The target was a flowering-plant (Mesangiospermae) protein annotated as angiotensin-converting enzyme 2, or possibly one domain of it.

Target sequence: MGDSSASYIHMVQHLIEKCLIFNMTKEECMEALSKHANIEPVITSTVWNELEKENKEFFEAYAQSKSKDDRMSEEETSQMIQKMISKSSKDTDD

Starting nanobody, numbered sequentially along the chain: QVQLQESGGGLVQAGGSLRLSCAASEHSFKIQALGWFRQAPGKEREFVAAIRRISGITYYADSVKGRFTISRDNAKRTQYLQMSSLKPEDTAVYYCAASNDPDLEEFLENYDYWGQGTQVTVSS

Here is the predicted structure of the unmutated complex.
């Protein structure tokens, strides 16, 4: 895979990090990124699983969180994702 | 409420090494970036290093690249700054910081939580 594949994976990682702020499940994140960023759910699932392996204790605590009041609406989710996509176009080499 | 506590500062001779630690008082799912800043006498607080908590992507100020390494141990809720090849110019109070936003890790104003600082003094 070339540089564009690594950049794409880093974008997916970043979007997942944002989803975690809003207490989204893996399945909710897969749906949101597919719907609003045109990312194949299998890619999101694969990246999520890799992050989970590197961060077991974080994700175990995260899965035990049951705060439903922090969830975003469909409109808020779309706006967050679109904002992040536009920001990811900035040139950052360092 | 998250509180950050630094440790590991001290006096070291030029060319030496130190490892700074920063422990968080509790879990927070909202923390997405971890960083170190420093402030030398008479200077503004400046960025040193940052790490995205989940992905582990790192960023360093040019002045410390190749000499300093940031890392984290999510199981212990602790981040580390390994400093090597220290110079007198590295003398400063070092602050650990944490942010809810994985973007803009190098910008002081994006960090929501700060430690009290630990003094590092590099003698010639």
């Amino acid at each position: 895979m070339g540089d564009s594949s690594a950049s794409y994976i880093h974008m997916v990682q970043h979007l997942i990090e944002k989803c975690l702020i809003f207490n989204m499940t893996k399945e909710e994140c897969m749906e949101a990124l597919s719907k609003h960023a045109n990312i194949e759910p299998v890619i999101t699932s694969t990246v999520w699983n890799e992050l989970e392996k590197e961060n077991k204790e974080f994700f175990e605590a995260y899965a035990q969180s049951k705060s439903k009041d922090d969830r975003m609406s469909e409109e808020e989710t779309s706006q967050m994702i679109q904002k992040m996509i536009s920001k990811s176009s900035k040139d950052t080499d360092d | 409420q998250v509180q950050l506590q630094e440790s590991g500062g001290g006096l070291v001779q030029a060319g030496g090494s130190l490892r700074l630690s920063c422990a968080a008082s509790e879990h927070s799912f909202k923390i997405q970036a971890l960083g170190w800043f420093r402030q030398a006498p008479g200077k503004e607080r400046e960025f040193v290093a940052a790490i995205r908590r989940i992905s582990g992507i790192t960023y360093y100020a040019d002045s410390v690249k190749g000499r300093f390494t940031i890392s984290r141990d999510n199981a212990k809720r602790t981040q580390y700054l390994q400093m090597s090849s220290l110079k007198p110019e590295d003398t400063a109070v070092y602050y650990c910081a944490a942010s809810n936003d994985p973007d803009l890790e190098e910008f002081l104003e994006n960090y929501d939580y700060w430690g009290q600082g630990t003094q590092v003094t590099v003698s010639s």

All structures and binding outcomes here were computed, and none was measured in an experiment.

The first variant made the substitution E106T in CDR3 of the starting nanobody, which had no reliable placement on the target. Predicted binding was essentially unchanged. The pose stayed uncertain without this negative charge, and the starting design remained the current lead.

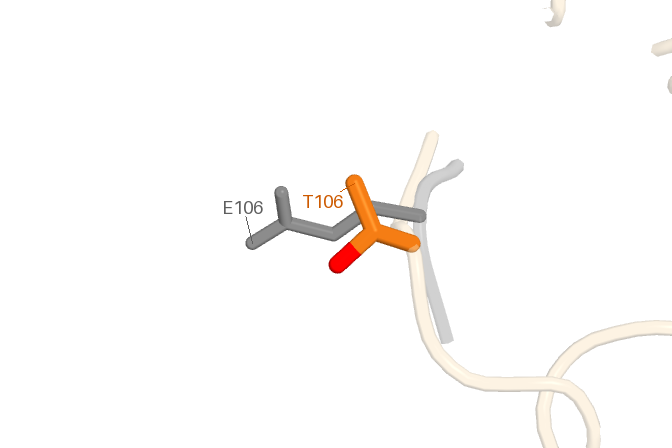
E106T is shown with the old side chain gray and the new one orange; target residues, blue in close-ups, are too distant to appear. Only one of the repeated predictions is pictured each time, with dashes for its possible hydrogen bonds; the text follows the consensus of the predictions, so the two can differ.

The next variant combined K30A in CDR1, I54A in CDR2, and P102L and D103T in CDR3, all at positions with no assignable contacts. The set was predicted to be harmful. It produced no dependable pose, so contacts could not explain the decline.

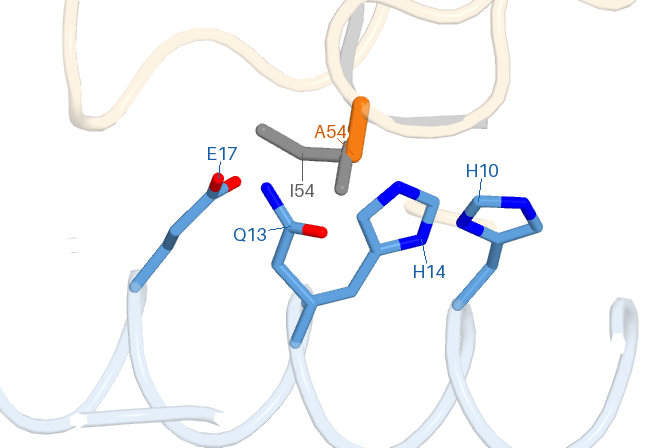
I54A is shown near target H10, Q13, H14 and E17, with the old binder laid onto the new pose.

R53A and S55E in CDR2 came with N100K and D101G in CDR3, again replacing residues whose partners were unknown. This variant was predicted to bind worse than the current lead. It made CDR2 more negative and CDR3 more positive, but its placement was too uncertain to suggest a cause.

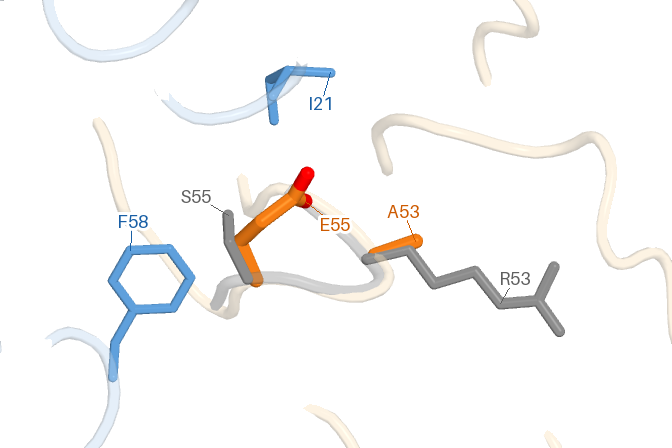
S55E and R53A are shown near target I21 and F58, with the old binder laid onto the new pose.

F29L and K30R in CDR1 were tried with R53I and Y59F in CDR2, still without a settled interface for reference. Together they were predicted to be harmless but no help. The nanobody again found no clear site, and the substitutions were dropped.

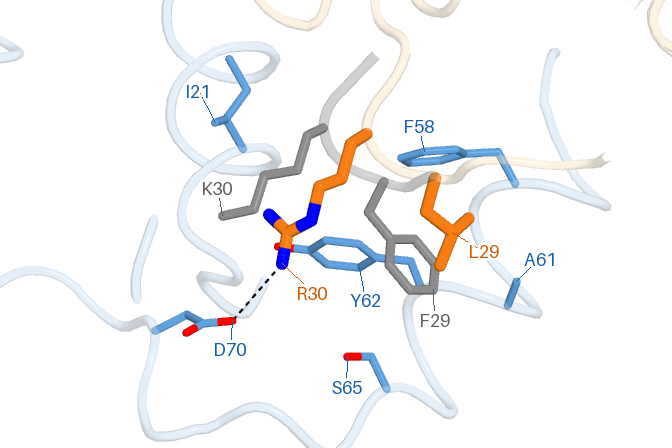
F29L and K30R are shown with target I21, F58, A61, Y62, S65 and D70.

I54L alone exchanged a CDR2 isoleucine, whose contacts were undefined, for its isomer. It was predicted to strengthen binding greatly and became the current lead. A defined pose emerged, with binder L54 against target E17, N55, F58 and F59 and a backbone hydrogen bond to target N55. Leucine branches farther from the backbone than isoleucine, which may have let it fit beside the two aromatic rings without crowding the loop.

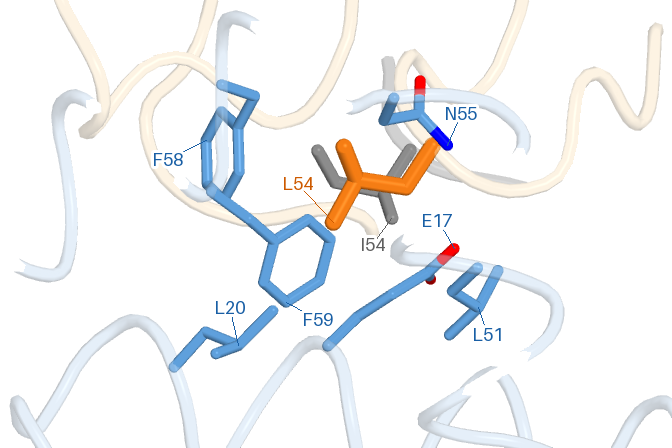
I54L is shown among target E17, L20, L51, N55, F58 and F59.

R53S, S55H, P102Y and D103Q were then made together. Binder R53 had rested on target F58, and binder S55 had hydrogen-bonded to target E17. In CDR3, P102 had lain against target H14 and K18, while D103 had hydrogen-bonded to target H14 and formed salt bridges with target K18 and K87. The variant was predicted to bind far worse. The defined pose disappeared, plausibly because two compact residues became bulky while a charge complementing the lysines was removed.

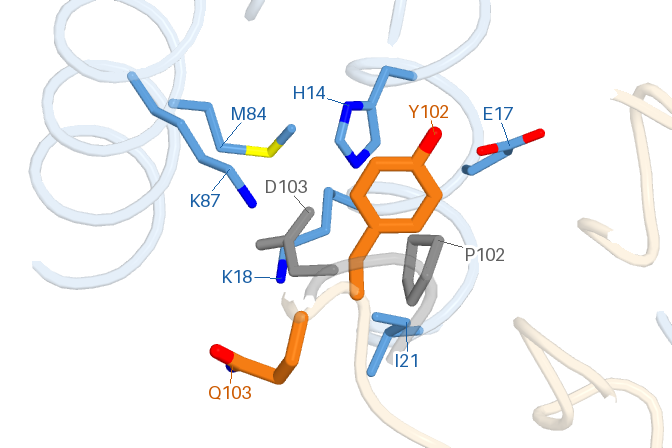
P102Y and D103Q are laid onto the earlier pose beside target H14, E17, K18, I21, M84 and K87.

Another variant carried H27K, R52K and D103Q. Binder H27 had no stable contact, R52 had engaged target H14 and formed a salt bridge with target E17, and binder D103 had held target H14, K18 and K87. These substitutions were predicted to diminish binding. Binder K27 stayed unengaged, K52 kept only the salt bridge, and Q103 merely grazed target K18. Binder L54 also lost target F59, and binder S55 its bonds to target E17. Neutral glutamine cannot form salt bridges, which probably contributed.

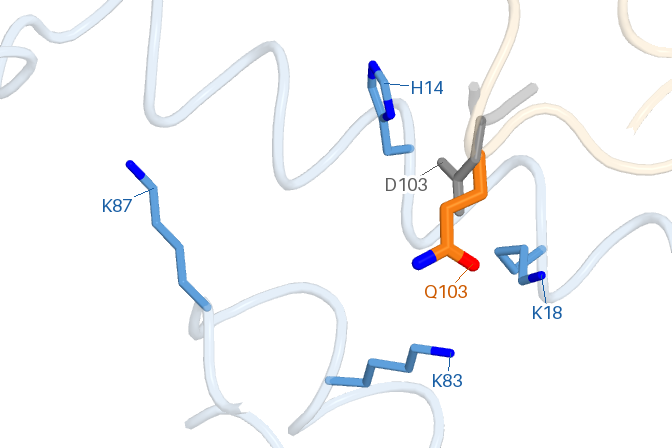
D103Q is shown with target H14, K18, K83 and K87.

R52G, S55M and I57R altered CDR2, where R52 had held target H14 and E17, S55 had bonded to target E17, and I57 had touched target H10. The combination was predicted to weaken binding sharply. Binder G52 made no lasting contact, M55 lay against target Q13 and L51, and binder L54 lost target F59. Binder R57 supplied a new salt bridge to target E17, apparently a poor replacement for the original network.

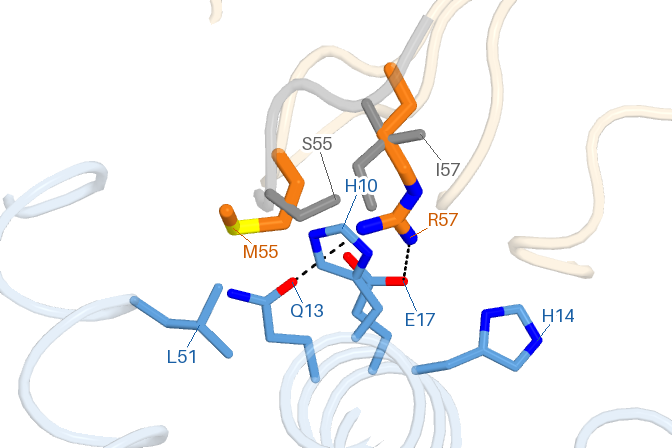
S55M and I57R are shown with target H10, Q13, H14, E17 and L51.

Q32F, I57Y and N100R spanned all three loops. Binder Q32 had contacted target E17 and I21, hydrogen-bonding to the former's backbone, while binder I57 had touched target H10 and binder N100 had brushed target I21. The set was predicted to boost binding, and all three entered the current lead. Binder F32 now nestled against target L20, I21 and F58, while binder Y57 and R100 kept their predecessors' partners. An aromatic ring on that hydrophobic patch was the likeliest benefit, although no variant isolated it.

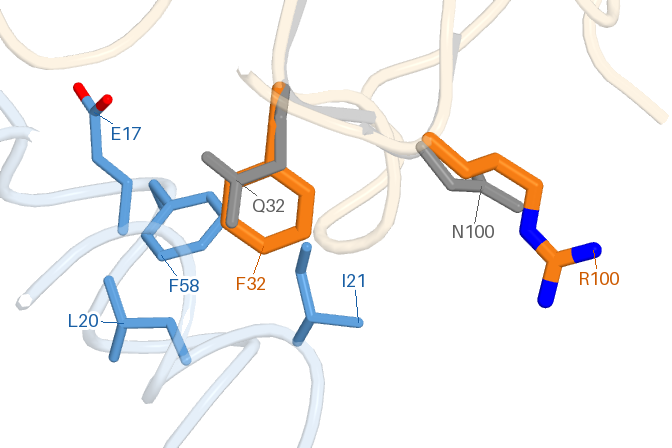
Q32F and N100R are shown with target E17, L20, I21 and F58.

A33L in CDR1 and E106T, F107R and Y111W in CDR3 replaced residues with no persistent target contact. They were predicted to be helpful, and all four were carried forward. The new residues did not engage the target either, though binder D103 gained packing against target K18. An indirect effect on loop shape was possible, but the contacts did not establish one.

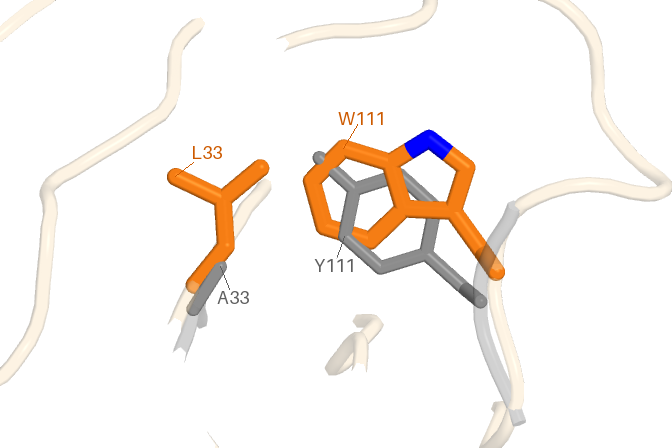
A33L and Y111W are shown, with no target residue near enough to draw.

E105S removed a CDR3 glutamate that had formed a salt bridge with target K87. It was predicted to be harmless, with no clear gain, and was not kept. The serine only skimmed target D93 and D94. The bridge therefore seemed dispensable, as ion pairs exposed to water often are.

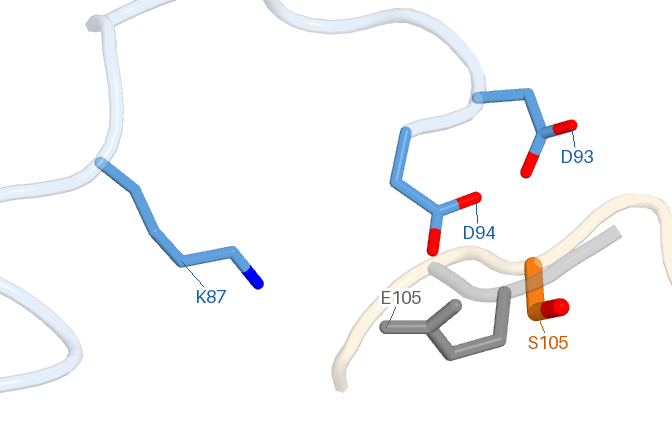
E105S is shown with target K87, D93 and D94.

R52N, R53L, Y57W and P102R followed. Binder R52 had held target H14 and E17, R53 had grazed target N55 and F58, and binder Y57 had touched target H10. Binder P102 had sat among target H14, E17, K18 and I21, with a backbone hydrogen bond to that histidine. The variant was predicted to bind much worse. No reliable pose remained, perhaps partly because a long, positive arginine suited neither proline's snug site nor the neighboring target K18.

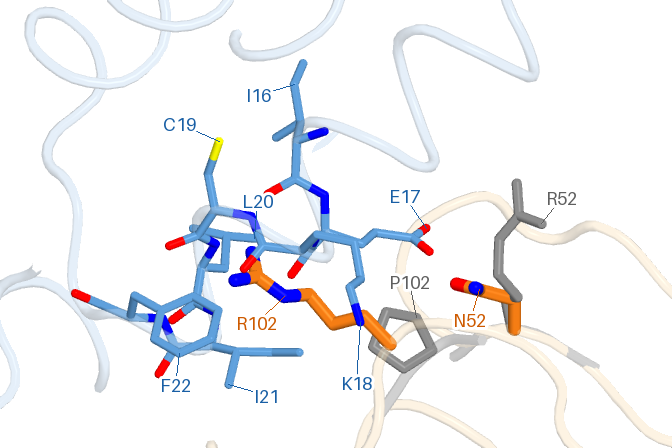
P102R and R52N are laid onto the earlier pose beside target residues I16 through F22.

R53I, Y59S and P102M changed that same proline and two CDR2 residues with light contacts, R53 to target N55 and F58 and Y59 to target H14. They were predicted to be very harmful. Binder I53 just reached target N55, binder S59 had no steady partner, and binder M102 kept target E17, K18 and I21 but lost H14. Also gone were the framework N74 hydrogen bond to target N55, binder D103's packing on target K18, and binder E105's salt bridge. Proline's rigidity may have helped organize the interface.

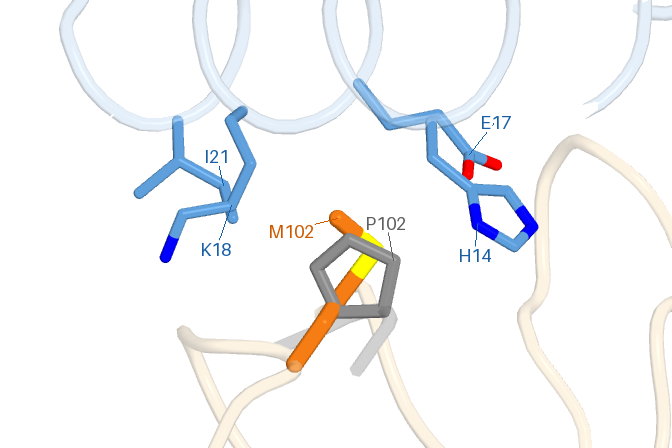
P102M is shown with target H14, E17, K18 and I21.

R53Y, L54Y and S55G rewrote a stretch of CDR2. Beside the lightly engaged R53, binder L54 had fitted against target N55, F58 and F59, and binder S55 had touched target Q13 and bonded to target E17. The change was predicted to diminish binding severely. The nanobody could no longer be placed reliably. Tyrosine may have been too large for the leucine's site, and glycine may have loosened the loop.

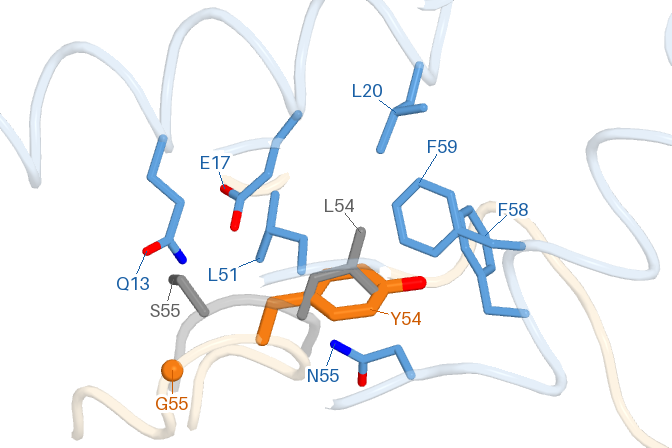
L54Y and S55G are shown with target Q13, E17, L20, L51, N55, F58 and F59.

F32I, R52Y, L54E and D103N affected both kinds of contact: binder F32 and L54 had covered the hydrophobic patch around target F58, while binder R52 and D103 had paired with target E17 and K18, respectively. This variant was predicted to bind far worse. Its pose was unresolved. Placing a carboxylate beside phenylalanines while removing two complementary charges offered several possible causes, which could not be separated.

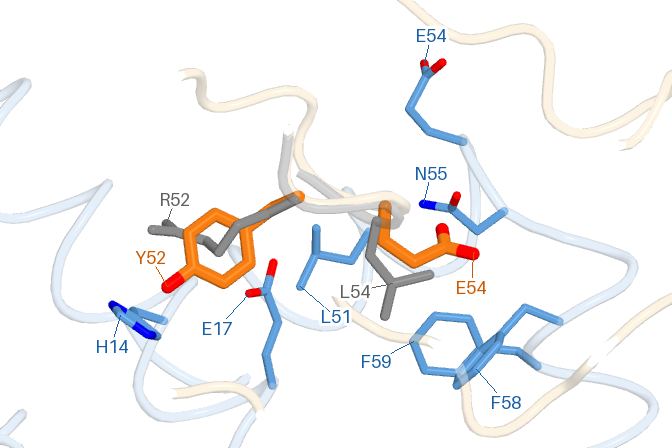
L54E and R52Y are laid onto the earlier pose beside target H14, E17, L51, E54, N55, F58 and F59.

L54N, S55R and R100S replaced the leucine lying on target N55, F58 and F59, the serine beside target Q13 and E17, and an arginine that brushed target I21. Together they were predicted to weaken binding greatly. No trustworthy pose survived. Polar asparagine probably matched the aromatic patch poorly, and arginine may have overfilled the serine's space.

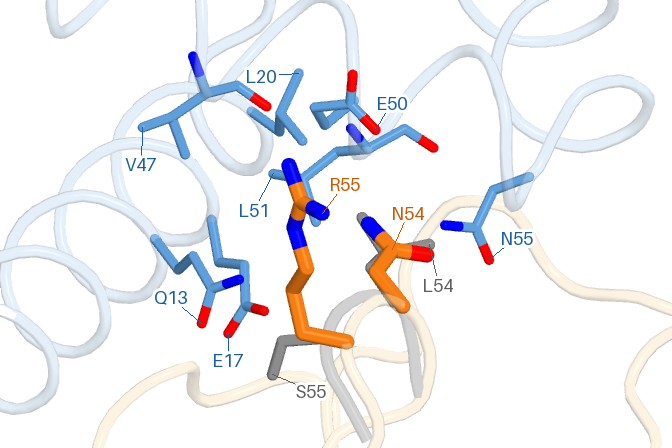
L54N and S55R are laid onto the earlier pose beside target Q13, E17, L20, V47, E50, L51 and N55.

F29S, R52S and E105S introduced three serines. Binder F29 had lain across target F58, A61, Y62 and S65, binder R52 had held target H14 and E17, and binder E105 had paired with target K87. The trio was predicted to leave binding about the same, and the current lead stood. Binder S29 still touched target A61 and Y62, while binder S105 was unengaged. Target E17 lost its bonds to binder S55 but gained a hydrogen bond from binder S52 and packing from binder F32, which may have compensated.

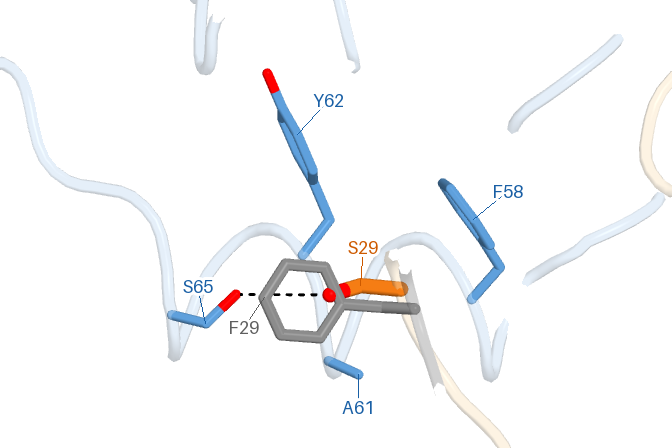
F29S is shown with target F58, A61, Y62 and S65.

R52G, R100N, E105S and D112N removed four charges. Binder R52 and E105 had the partners just described, R100 had grazed target I21, and binder D112 had no stable contact. The variant was predicted to bind worse. Binder N100 still grazed target I21, but the other new residues made no lasting contact. Binder S55 lost its bonds to target E17, and binder D103 its packing on target K18. Unlike serine, glycine at position 52 offered target E17 no side-chain partner, a plausible contributor to the loss.

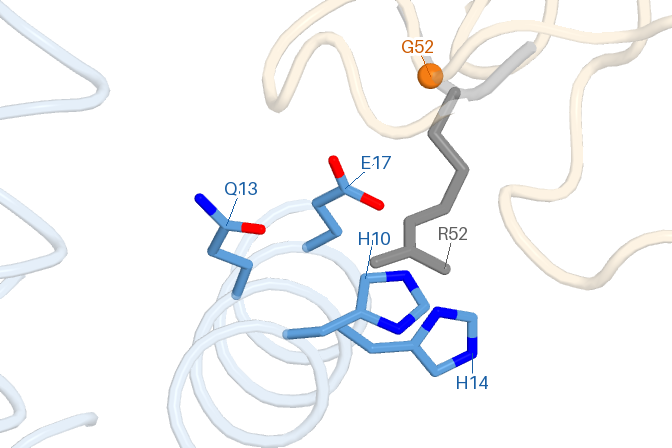
R52G is shown with target H10, Q13, H14 and E17.

The best design overall carried Q32F, A33L, I54L, I57Y, N100R, E106T, F107R and Y111W. It was predicted to bind far better than the start, with moderate confidence in its modelled interface.

Its sequence: QVQLQESGGGLVQAGGSLRLSCAASEHSFKIFLLGWFRQAPGKEREFVAAIRRLSGYTYYADSVKGRFTISRDNAKRTQYLQMSSLKPEDTAVYYCAASRDPDLETRLENWDYWGQGTQVTVSS

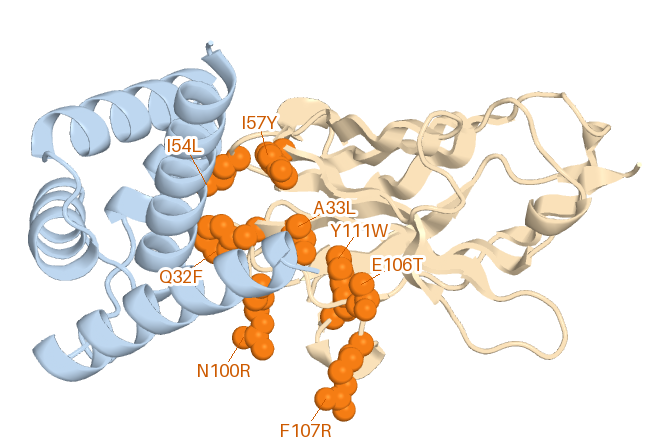
The whole final complex is shown with the target pale blue, the binder pale orange, and side chains that differ from the start as orange spheres.

The predictions favored a binder that covered the target's hydrophobic patch at L20, I21, F58 and F59 while complementing its neighboring H14, E17 and K18. Leucine at binder position 54 had the clearest support, with aromatic F32 covering more of the patch. On the polar side, they favored an arginine or another hydrogen-bond donor at binder position 52 for target E17, a small serine at 55, proline at 102, and aspartate at 103 facing target K18. Further binder contacts came from K30 to target N23, Y57 to target H10, N74 to target N55, and D101 to target K18. The binder's F29 ring and E105 charge appeared negotiable.

The predictions disfavored polar, charged or bulky aromatic residues at binder position 54, large residues at 55, glycine at 52, and the loss of P102 or D103. Each of these cautions came from variants with several substitutions, so the individual costs remained inferences.